Student: The target is an Mrr domain-containing type IV restriction endonuclease protein from Chloroflexales.

Its sequence is: MTPASPNLSNLVREAGYKLIRIDQLRANRWLIMAESVEGKVLILAQQRPLIGAADVQDLAEQLRLTRVPIGYLLALGGRFSPEAQRTTAELRQPRIVLCGKIPPVDDAPRSAPSLEAI

The starting minibinder is: SFSMKEVKDFMKQVHDEMLADPERESKKDVARLKKIINAADKIDDENELKALGRKNYDFFKKIDGSLAEFVAMFNA

A model of the two together, with the target as the first chain:
Amino acid sequence: MTPASPNLSNLVREAGYKLIRIDQLRANRWLIMAESVEGKVLILAQQRPLIGAADVQDLAEQLRLTRVPIGYLLALGGRFSPEAQRTTAELRQPRIVLCGKIPPVDDAPRSAPSLEAI
Amino acid sequence: SFSMKEVKDFMKQVHDEMLADPERESKKDVARLKKIINAADKIDDENELKALGRKNYDFFKKIDGSLAEFVAMFNA
């Protein structure tokens, strides 16, 4: 077991979320439960060169099981495959956002222009 | 697009991840992936590496869907 990464905890808090827990699923794969005033989010973080459609499906299943409405599939230095992008675009619920950085809580989906941190 | 080196390196990373979680992973699958990695390391020709990937695609899909997608993208 690797201890909860200080970097991951800081990334969550810097994005404006309260960290509930980090479960390390594999050496380079973490499931993070976090919370804001808007509710809970799940973050599936992976440190790999490619994140694929299976990862989107895994996060979707976790969102259904936990009844969390929004999930972030976080690429720590890798890319999303075309299949991951298509799978996410076709999925109406649960809601999954592919990202290279945890979207700040202030930039949560709304009609205003995006103010995403890079 | 991906290089031959990147494909070989991703296979090695997946193998390392499986070794790090031996209680979860099949010892048979770990050994099979190691054999494929060793074969891949001896291949200098891109078409031969693509053929190796196609031959083992179902196995890659069984053990790691993202590796399978990576191999498919390399072969495209």
């Amino acid at each position: 077991m690797t201890p909860a990464s200080p970097n991951l905890s800081n990334l969550v808090r810097e994005a404006g979320y309260k960290l509930i827990r980090i479960d390390q699923l594999r050496a380079n794969r973490w499931l993070i439960m976090a919370e804001s005033v808007e509710g809970k989010v799940l973050i599936l973080a992976q440190q790999r060169p490619l994140i694929g459609a299976a990862d989107v499906q895994d996060l979707a299943e976790q969102l259904r099981l936990t009844r969390v409405p929004i999930g972030y599939l976080l690429a720590l230095g890798g890319r999303f495959s075309p299949e991951a992008q298509r799978t996410t675009a076709e999925l109406r619920q649960p809601r999954i956002v592919l990202c290279g950085k945890i979207p700040p809580v202030d930039d949560a989906p709304r009609s205003a222009p995006s103010l995403e941190a890079i | 697009s991906f290089s031959m080196k990147e494909v070989k390196d991703f296979m090695k990373q997946v193998h390392d991840e499986m070794l790090a979680d031996p209680e979860r992973e099949s010892k048979k699958d770990v050994a099979r992936l190691k054999k494929i990695i060793n074969a891949a390391d001896k291949i200098d020709d891109e078409n031969e590496l693509k053929a190796l990937g196609r031959k083992n695609y179902d196995f890659f899909k069984k053990i790691d869907g993202s590796l399978a997608e990576f191999v498919a993208m390399f072969n495209a």

Where do they meet?

Tutor: The site centres on the target's loop from Gln47 to Gly52 and the helix after it, flanked by Arg26 to Asn28 and by the region from Arg79 to Ala84. It offers arginines, exposed backbone and a nonpolar patch at Pro49 and Leu50, which the binder faces mainly with helices 1 and 4. All the structures and outcomes here are computed predictions about the interface, not measurements. Each step alters the best design so far, the incumbent, and is compared with it.

Student: What does Q13E do?

Tutor: The modelled interaction gets much weaker. Gln13, in binder helix 1, hydrogen-bonds to the backbone of target Gln47, whereas the glutamate variant has no reliable placement. Glutamate cannot donate a hydrogen bond as the amide can, which may be why.

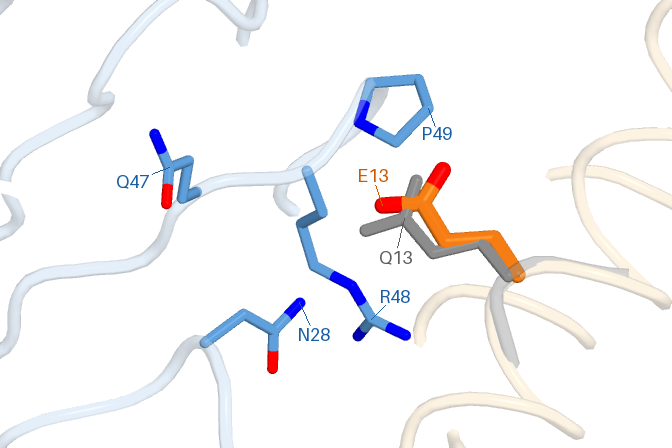
Q13E is shown with the old side chain in gray, the new one in orange, and target Asn28, Gln47, Arg48 and Pro49 in blue. In every panel, a dashed line is a polar contact in that particular model; the text follows the consensus of the predictions, so the two can differ.

Student: And M73V, in helix 4?

Tutor: Predicted binding is reduced. Met73 rests against target Leu50 and Pro82, while valine, probably too short, makes no lasting contact. New packing by binder Glu17 and Glu69 does not make up for it.

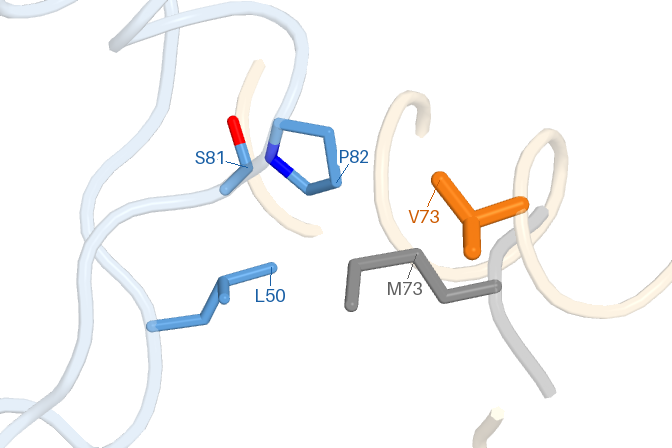
M73V is shown beside target Leu50, Ser81 and Pro82.

Student: What about V14E?

Tutor: It is predicted to weaken binding. Val14 in helix 1 only grazes target Arg48. Glutamate forms salt bridges with target Arg26 and Arg48, but binder Glu17 loses its own bridge to Arg48, so the neighbouring acids may be competing.

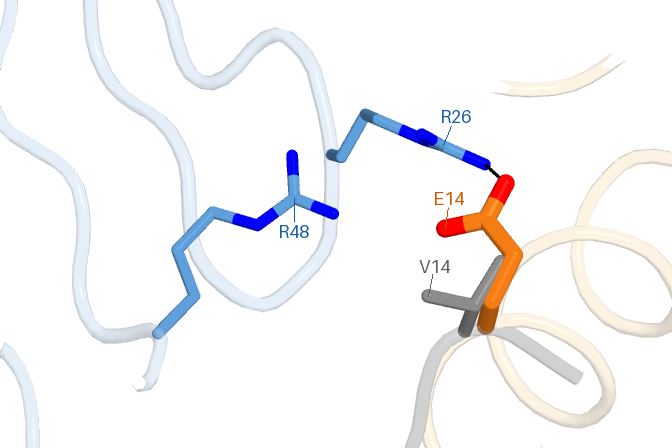
V14E appears with target Arg26 and Arg48.

Student: How does S66G fare?

Tutor: Predicted binding is greatly reduced. Ser66 in helix 4 hydrogen-bonds to the target's Gly52 backbone and to Asp55. Glycine removes that hydroxyl and may loosen the helix, and no dependable complex emerges.

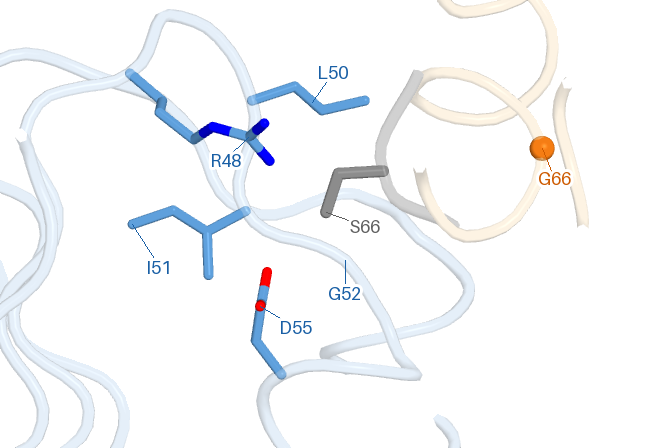
S66G is laid onto the earlier design's pose near target Leu50, Gly52 and Asp55.

Student: And S66K at the same position?

Tutor: The modelled interaction gets far weaker, and the binder's position is uncertain. Lysine could in principle pair with target Asp55, but it is probably too long to reproduce serine's close hydrogen bonds.

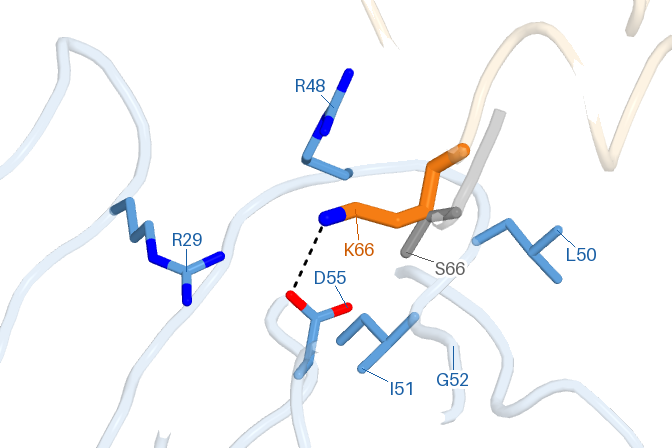
S66K is drawn with target residues including Ile51, Gly52 and Asp55.

Student: What happens with A20E?

Tutor: Predicted binding is improved, and this becomes the incumbent. Ala20 in helix 1 has no stable contact, while glutamate brushes target Arg26 and Ala27. Such light contact explains little, though attraction to the arginine may help.

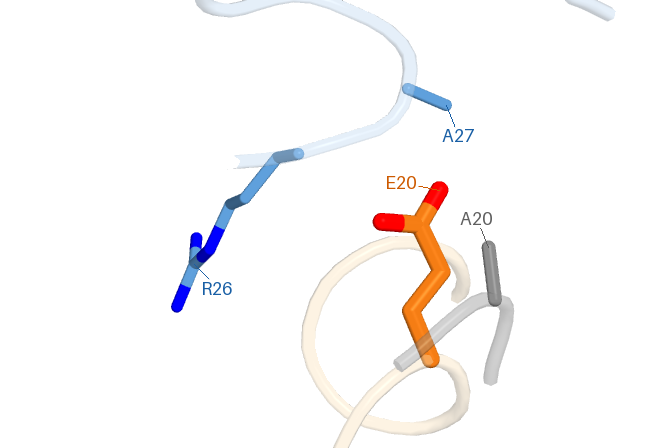
A20E is shown beside target Arg26 and Ala27.

Student: What does V14Y do?

Tutor: It is predicted to weaken binding sharply. Valine's light touch on target Arg48 gives way to a complex with no trustworthy arrangement. Since glutamate also loses here, the position may suit a small nonpolar side chain.

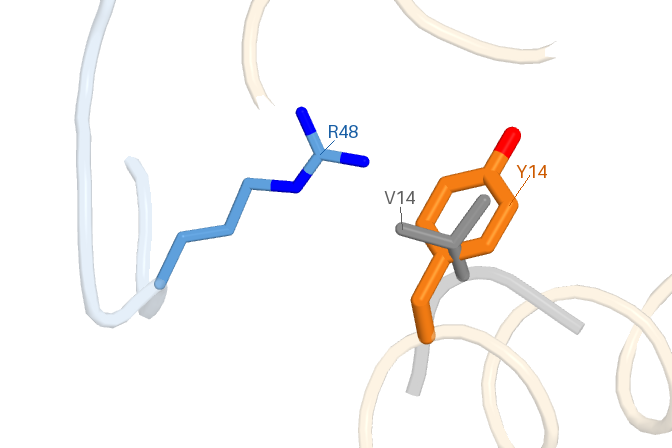
V14Y appears next to target Arg48.

Student: How about D64L?

Tutor: The modelled interaction gets much weaker. Asp64, in a binder loop, forms a salt bridge with target Arg48. Leucine cannot, and the variant is not placed reliably, suggesting that this charge pair helps anchor the binder.

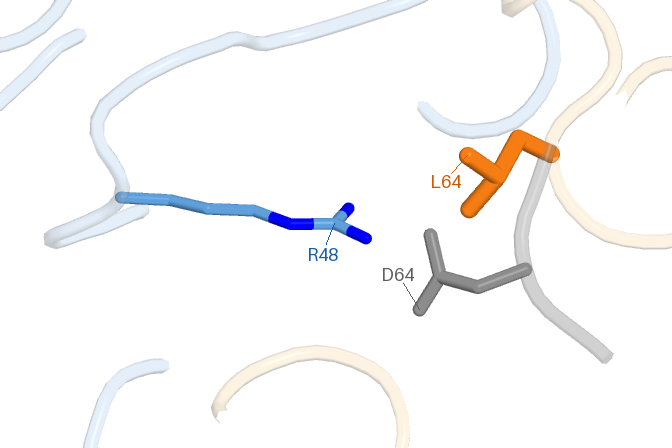
D64L is drawn with target Arg48.

Student: And F10N?

Tutor: Predicted binding is greatly reduced. Phe10 in helix 1 lies against target Arg48 and Pro49. Small, polar asparagine probably cannot replace that broad ring, and the prediction settles on no clear pose.

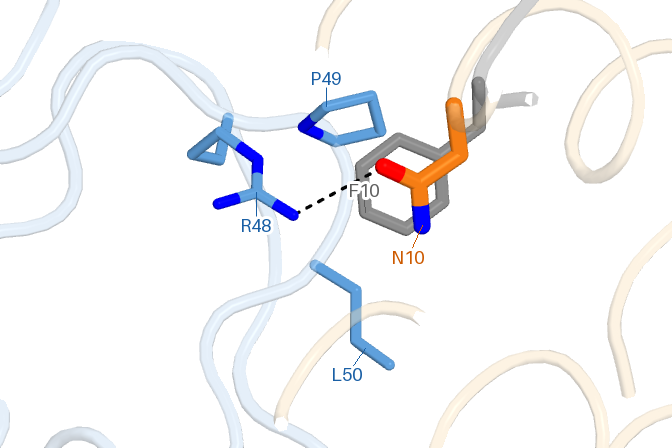
F10N is shown with target Arg48, Pro49 and Leu50.

Student: What comes of M73Y?

Tutor: The modelled interaction gets far weaker. Tyrosine keeps the contact with target Pro82 and hydrogen-bonds to the Glu83 backbone, but leaves target Leu50, which binder Phe2 now touches. Valine also loses Leu50, so methionine's flexible reach to it seems to matter.

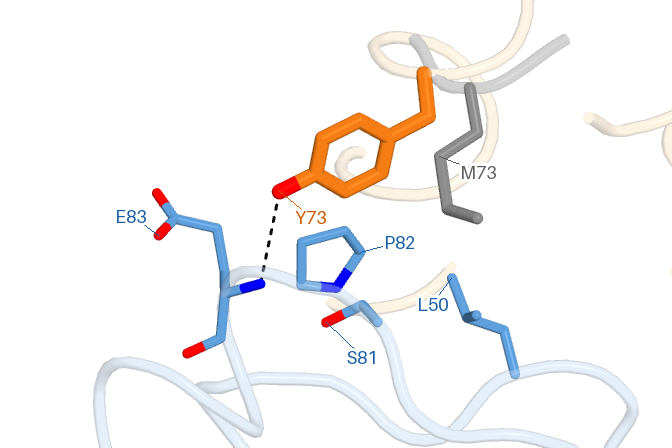
M73Y appears among target Leu50, Ser81, Pro82 and Glu83.

Student: What about E69D?

Tutor: This change is predicted to weaken binding greatly. Glu69 in helix 4 sits against target Gly52 and Glu83 and hydrogen-bonds to Ser81 and the Ala53 backbone. Aspartate keeps the charge yet gives no convincing pose, which points to length as the requirement.

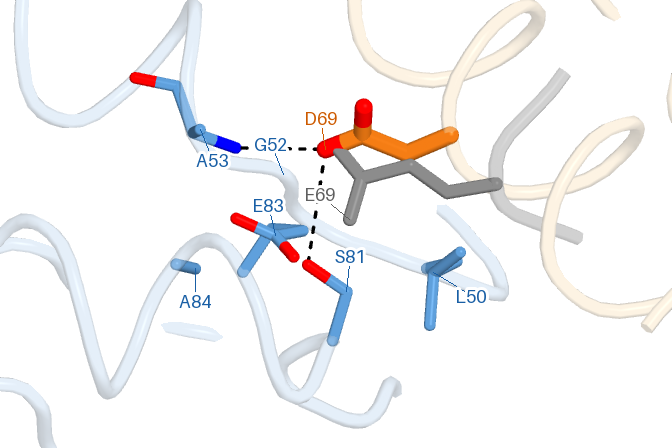
E69D is drawn with target residues including Gly52, Ala53, Ser81 and Glu83.

Student: How does E25Y turn out?

Tutor: The modelled interaction gets stronger, so the incumbent now carries A20E+E25Y. Glu25, in a binder loop, has a salt bridge with target Arg26, whereas tyrosine only skims that residue. The contacts do not explain the gain.

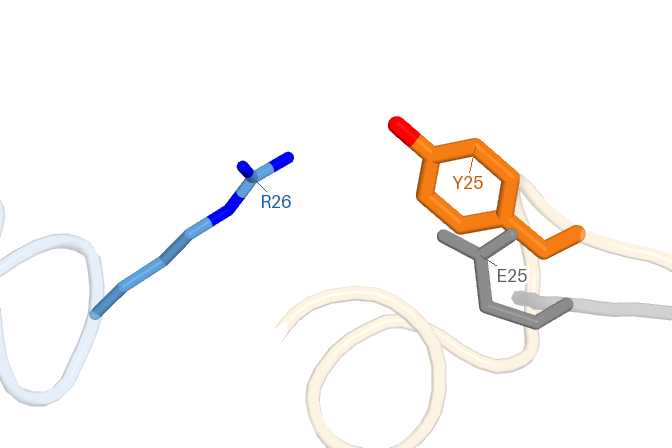
E25Y is shown beside target Arg26.

Student: What does F10Q do?

Tutor: Predicted binding is much reduced. Glutamine still lies against target Arg48 and Pro49 and adds a hydrogen bond to the Leu50 backbone, while binder Ser1 and Glu6 engage target Arg79. However, binder Gln13 and Ser66 lose their bonds to the target backbone, so the interface may shift unfavorably.

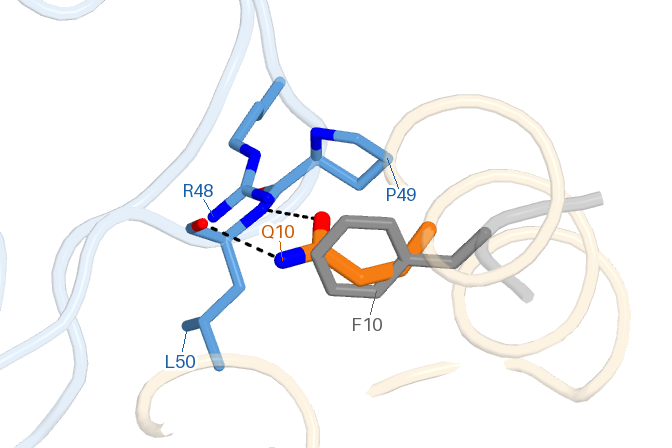
F10Q appears with target Arg48, Pro49 and Leu50.

Student: And F10K?

Tutor: It is predicted to weaken binding severely, leaving no credible placement. The ring that covers target Arg48 and Pro49 is gone, and the arginine may repel lysine.

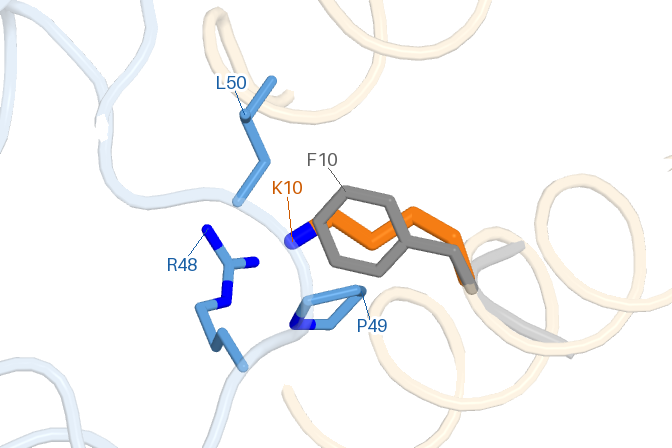
F10K is laid onto the earlier design's pose beside target Arg48, Pro49 and Leu50.

Student: What about F10Y?

Tutor: The modelled interaction gets much weaker. Tyrosine retains the ring's packing and adds hydrogen bonds to target Arg48 and the Leu50 backbone. But binder Glu20 loses the bond it makes in the incumbent to the target's Ala27 backbone, and binder Phe70 leaves target Pro49. Accommodating even a hydroxyl here may displace other contacts.

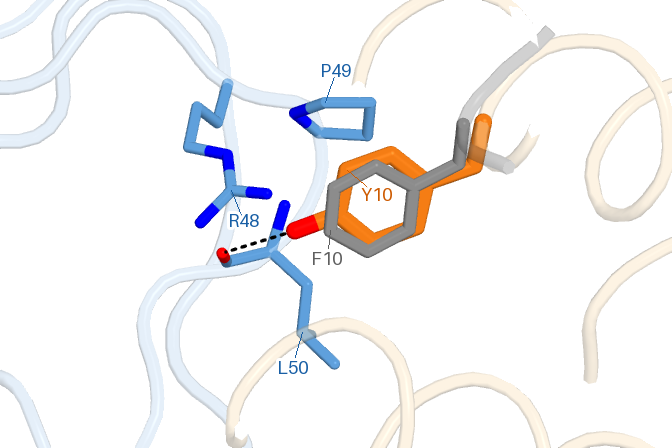
F10Y is drawn with target Arg48, Pro49 and Leu50.

Student: How does S66L fare?

Tutor: Predicted binding is sharply reduced. Leucine trades serine's bond to the target's Gly52 backbone for packing against Leu50 and Ile51, and binder Glu20 and Glu69 lose their backbone bonds too. Taken with glycine and lysine, this suggests a need for both small size and a hydroxyl.

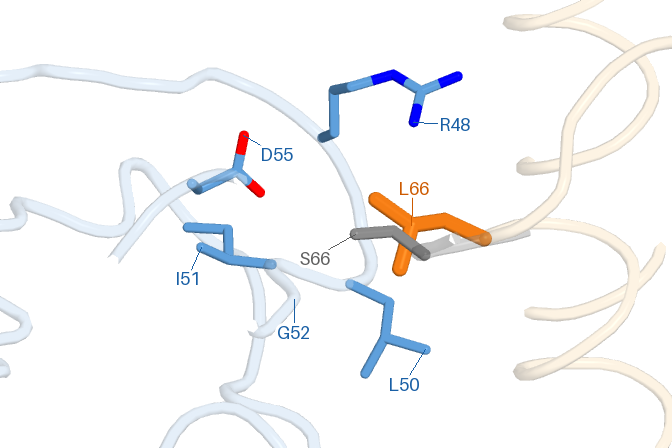
S66L is shown near target Leu50, Ile51, Gly52 and Asp55.

Student: What happens with Y25F?

Tutor: Predicted binding is essentially unchanged, and the incumbent keeps Tyr25. Either ring only grazes target Arg26, so the hydroxyl appears to contribute little.

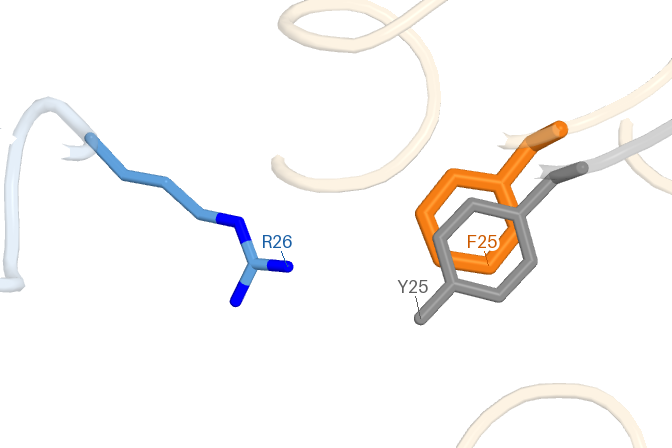
Y25F appears beside target Arg26.

Student: And F70M?

Tutor: This step is predicted to strengthen binding, and Met70 joins the incumbent. Like phenylalanine, it reaches from helix 4 to target Pro49 and Leu50. Binder Phe2 gains contact with Leu50, while binder Glu69 loses its packing against target Ser81. A flexible nonpolar chain may fit the patch more comfortably.

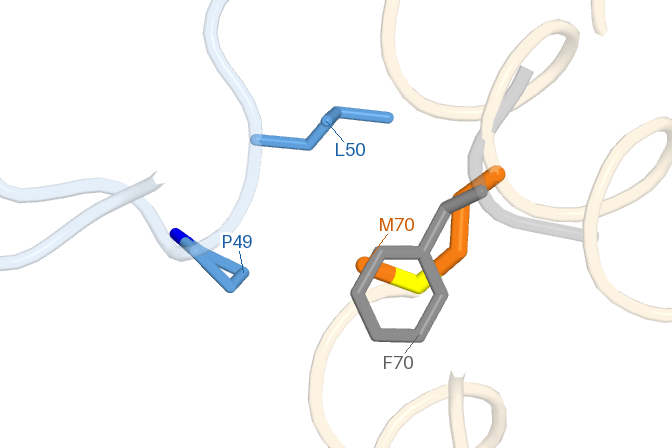
F70M is drawn with target Pro49 and Leu50.

Student: What does E17Q do?

Tutor: The modelled interaction gets far weaker. In the incumbent, Glu17 of helix 1 forms salt bridges with target Arg26 and Arg48 and hydrogen-bonds to Asn28. Glutamine hydrogen-bonds to Asn28 and Arg48 but forms no bridges, and binder Gln13 loses its backbone bond. The charge itself seems important.

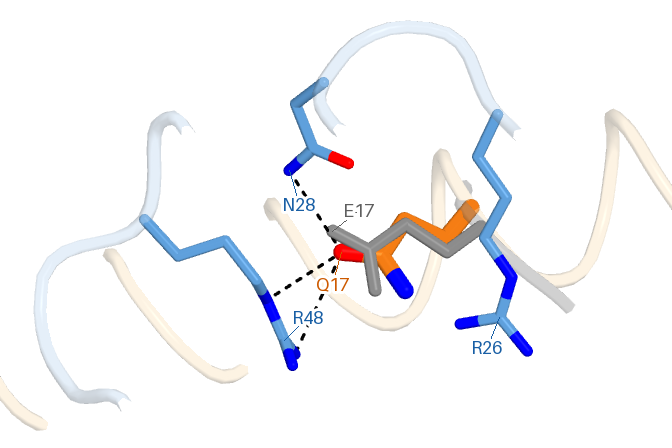
E17Q is shown with target Arg26, Asn28 and Arg48.

Student: Which design is best overall?

Tutor: The one with A20E+E25Y+F70M, whose predicted binding is much improved over the start and whose interface is modelled with confidence.

Its sequence is: SFSMKEVKDFMKQVHDEMLEDPERYSKKDVARLKKIINAADKIDDENELKALGRKNYDFFKKIDGSLAEMVAMFNA

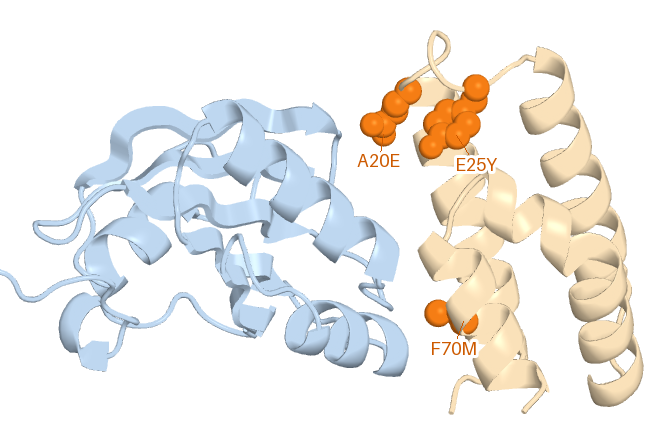
The final complex shows the target in pale blue and the binder in pale orange, with the side chains of A20E+E25Y+F70M as orange spheres.

Student: So what does this target want from a binder?

Tutor: The predictions favor acids at binder positions 17 and 64, facing target Arg48, and precisely sized hydrogen-bonding side chains along the target's backbone: the binder's Gln13, Ser66 and Glu69. Around target Pro49, Leu50 and Pro82, they favor phenylalanine at binder position 10 and flexible methionines at 70 and 73. At the edge near target Arg26, they prefer glutamate at 20 and an aromatic ring at 25, for less clear reasons.

They disfavor polar groups at binder position 10, charge at 13, bulk or an acid at 14, neutral residues at 17 or 64, replacing Ser66, shortening Glu69, and losing the reach from 73 to target Leu50. In these models, an added hydrogen bond or salt bridge seldom pays when established contacts are lost with it.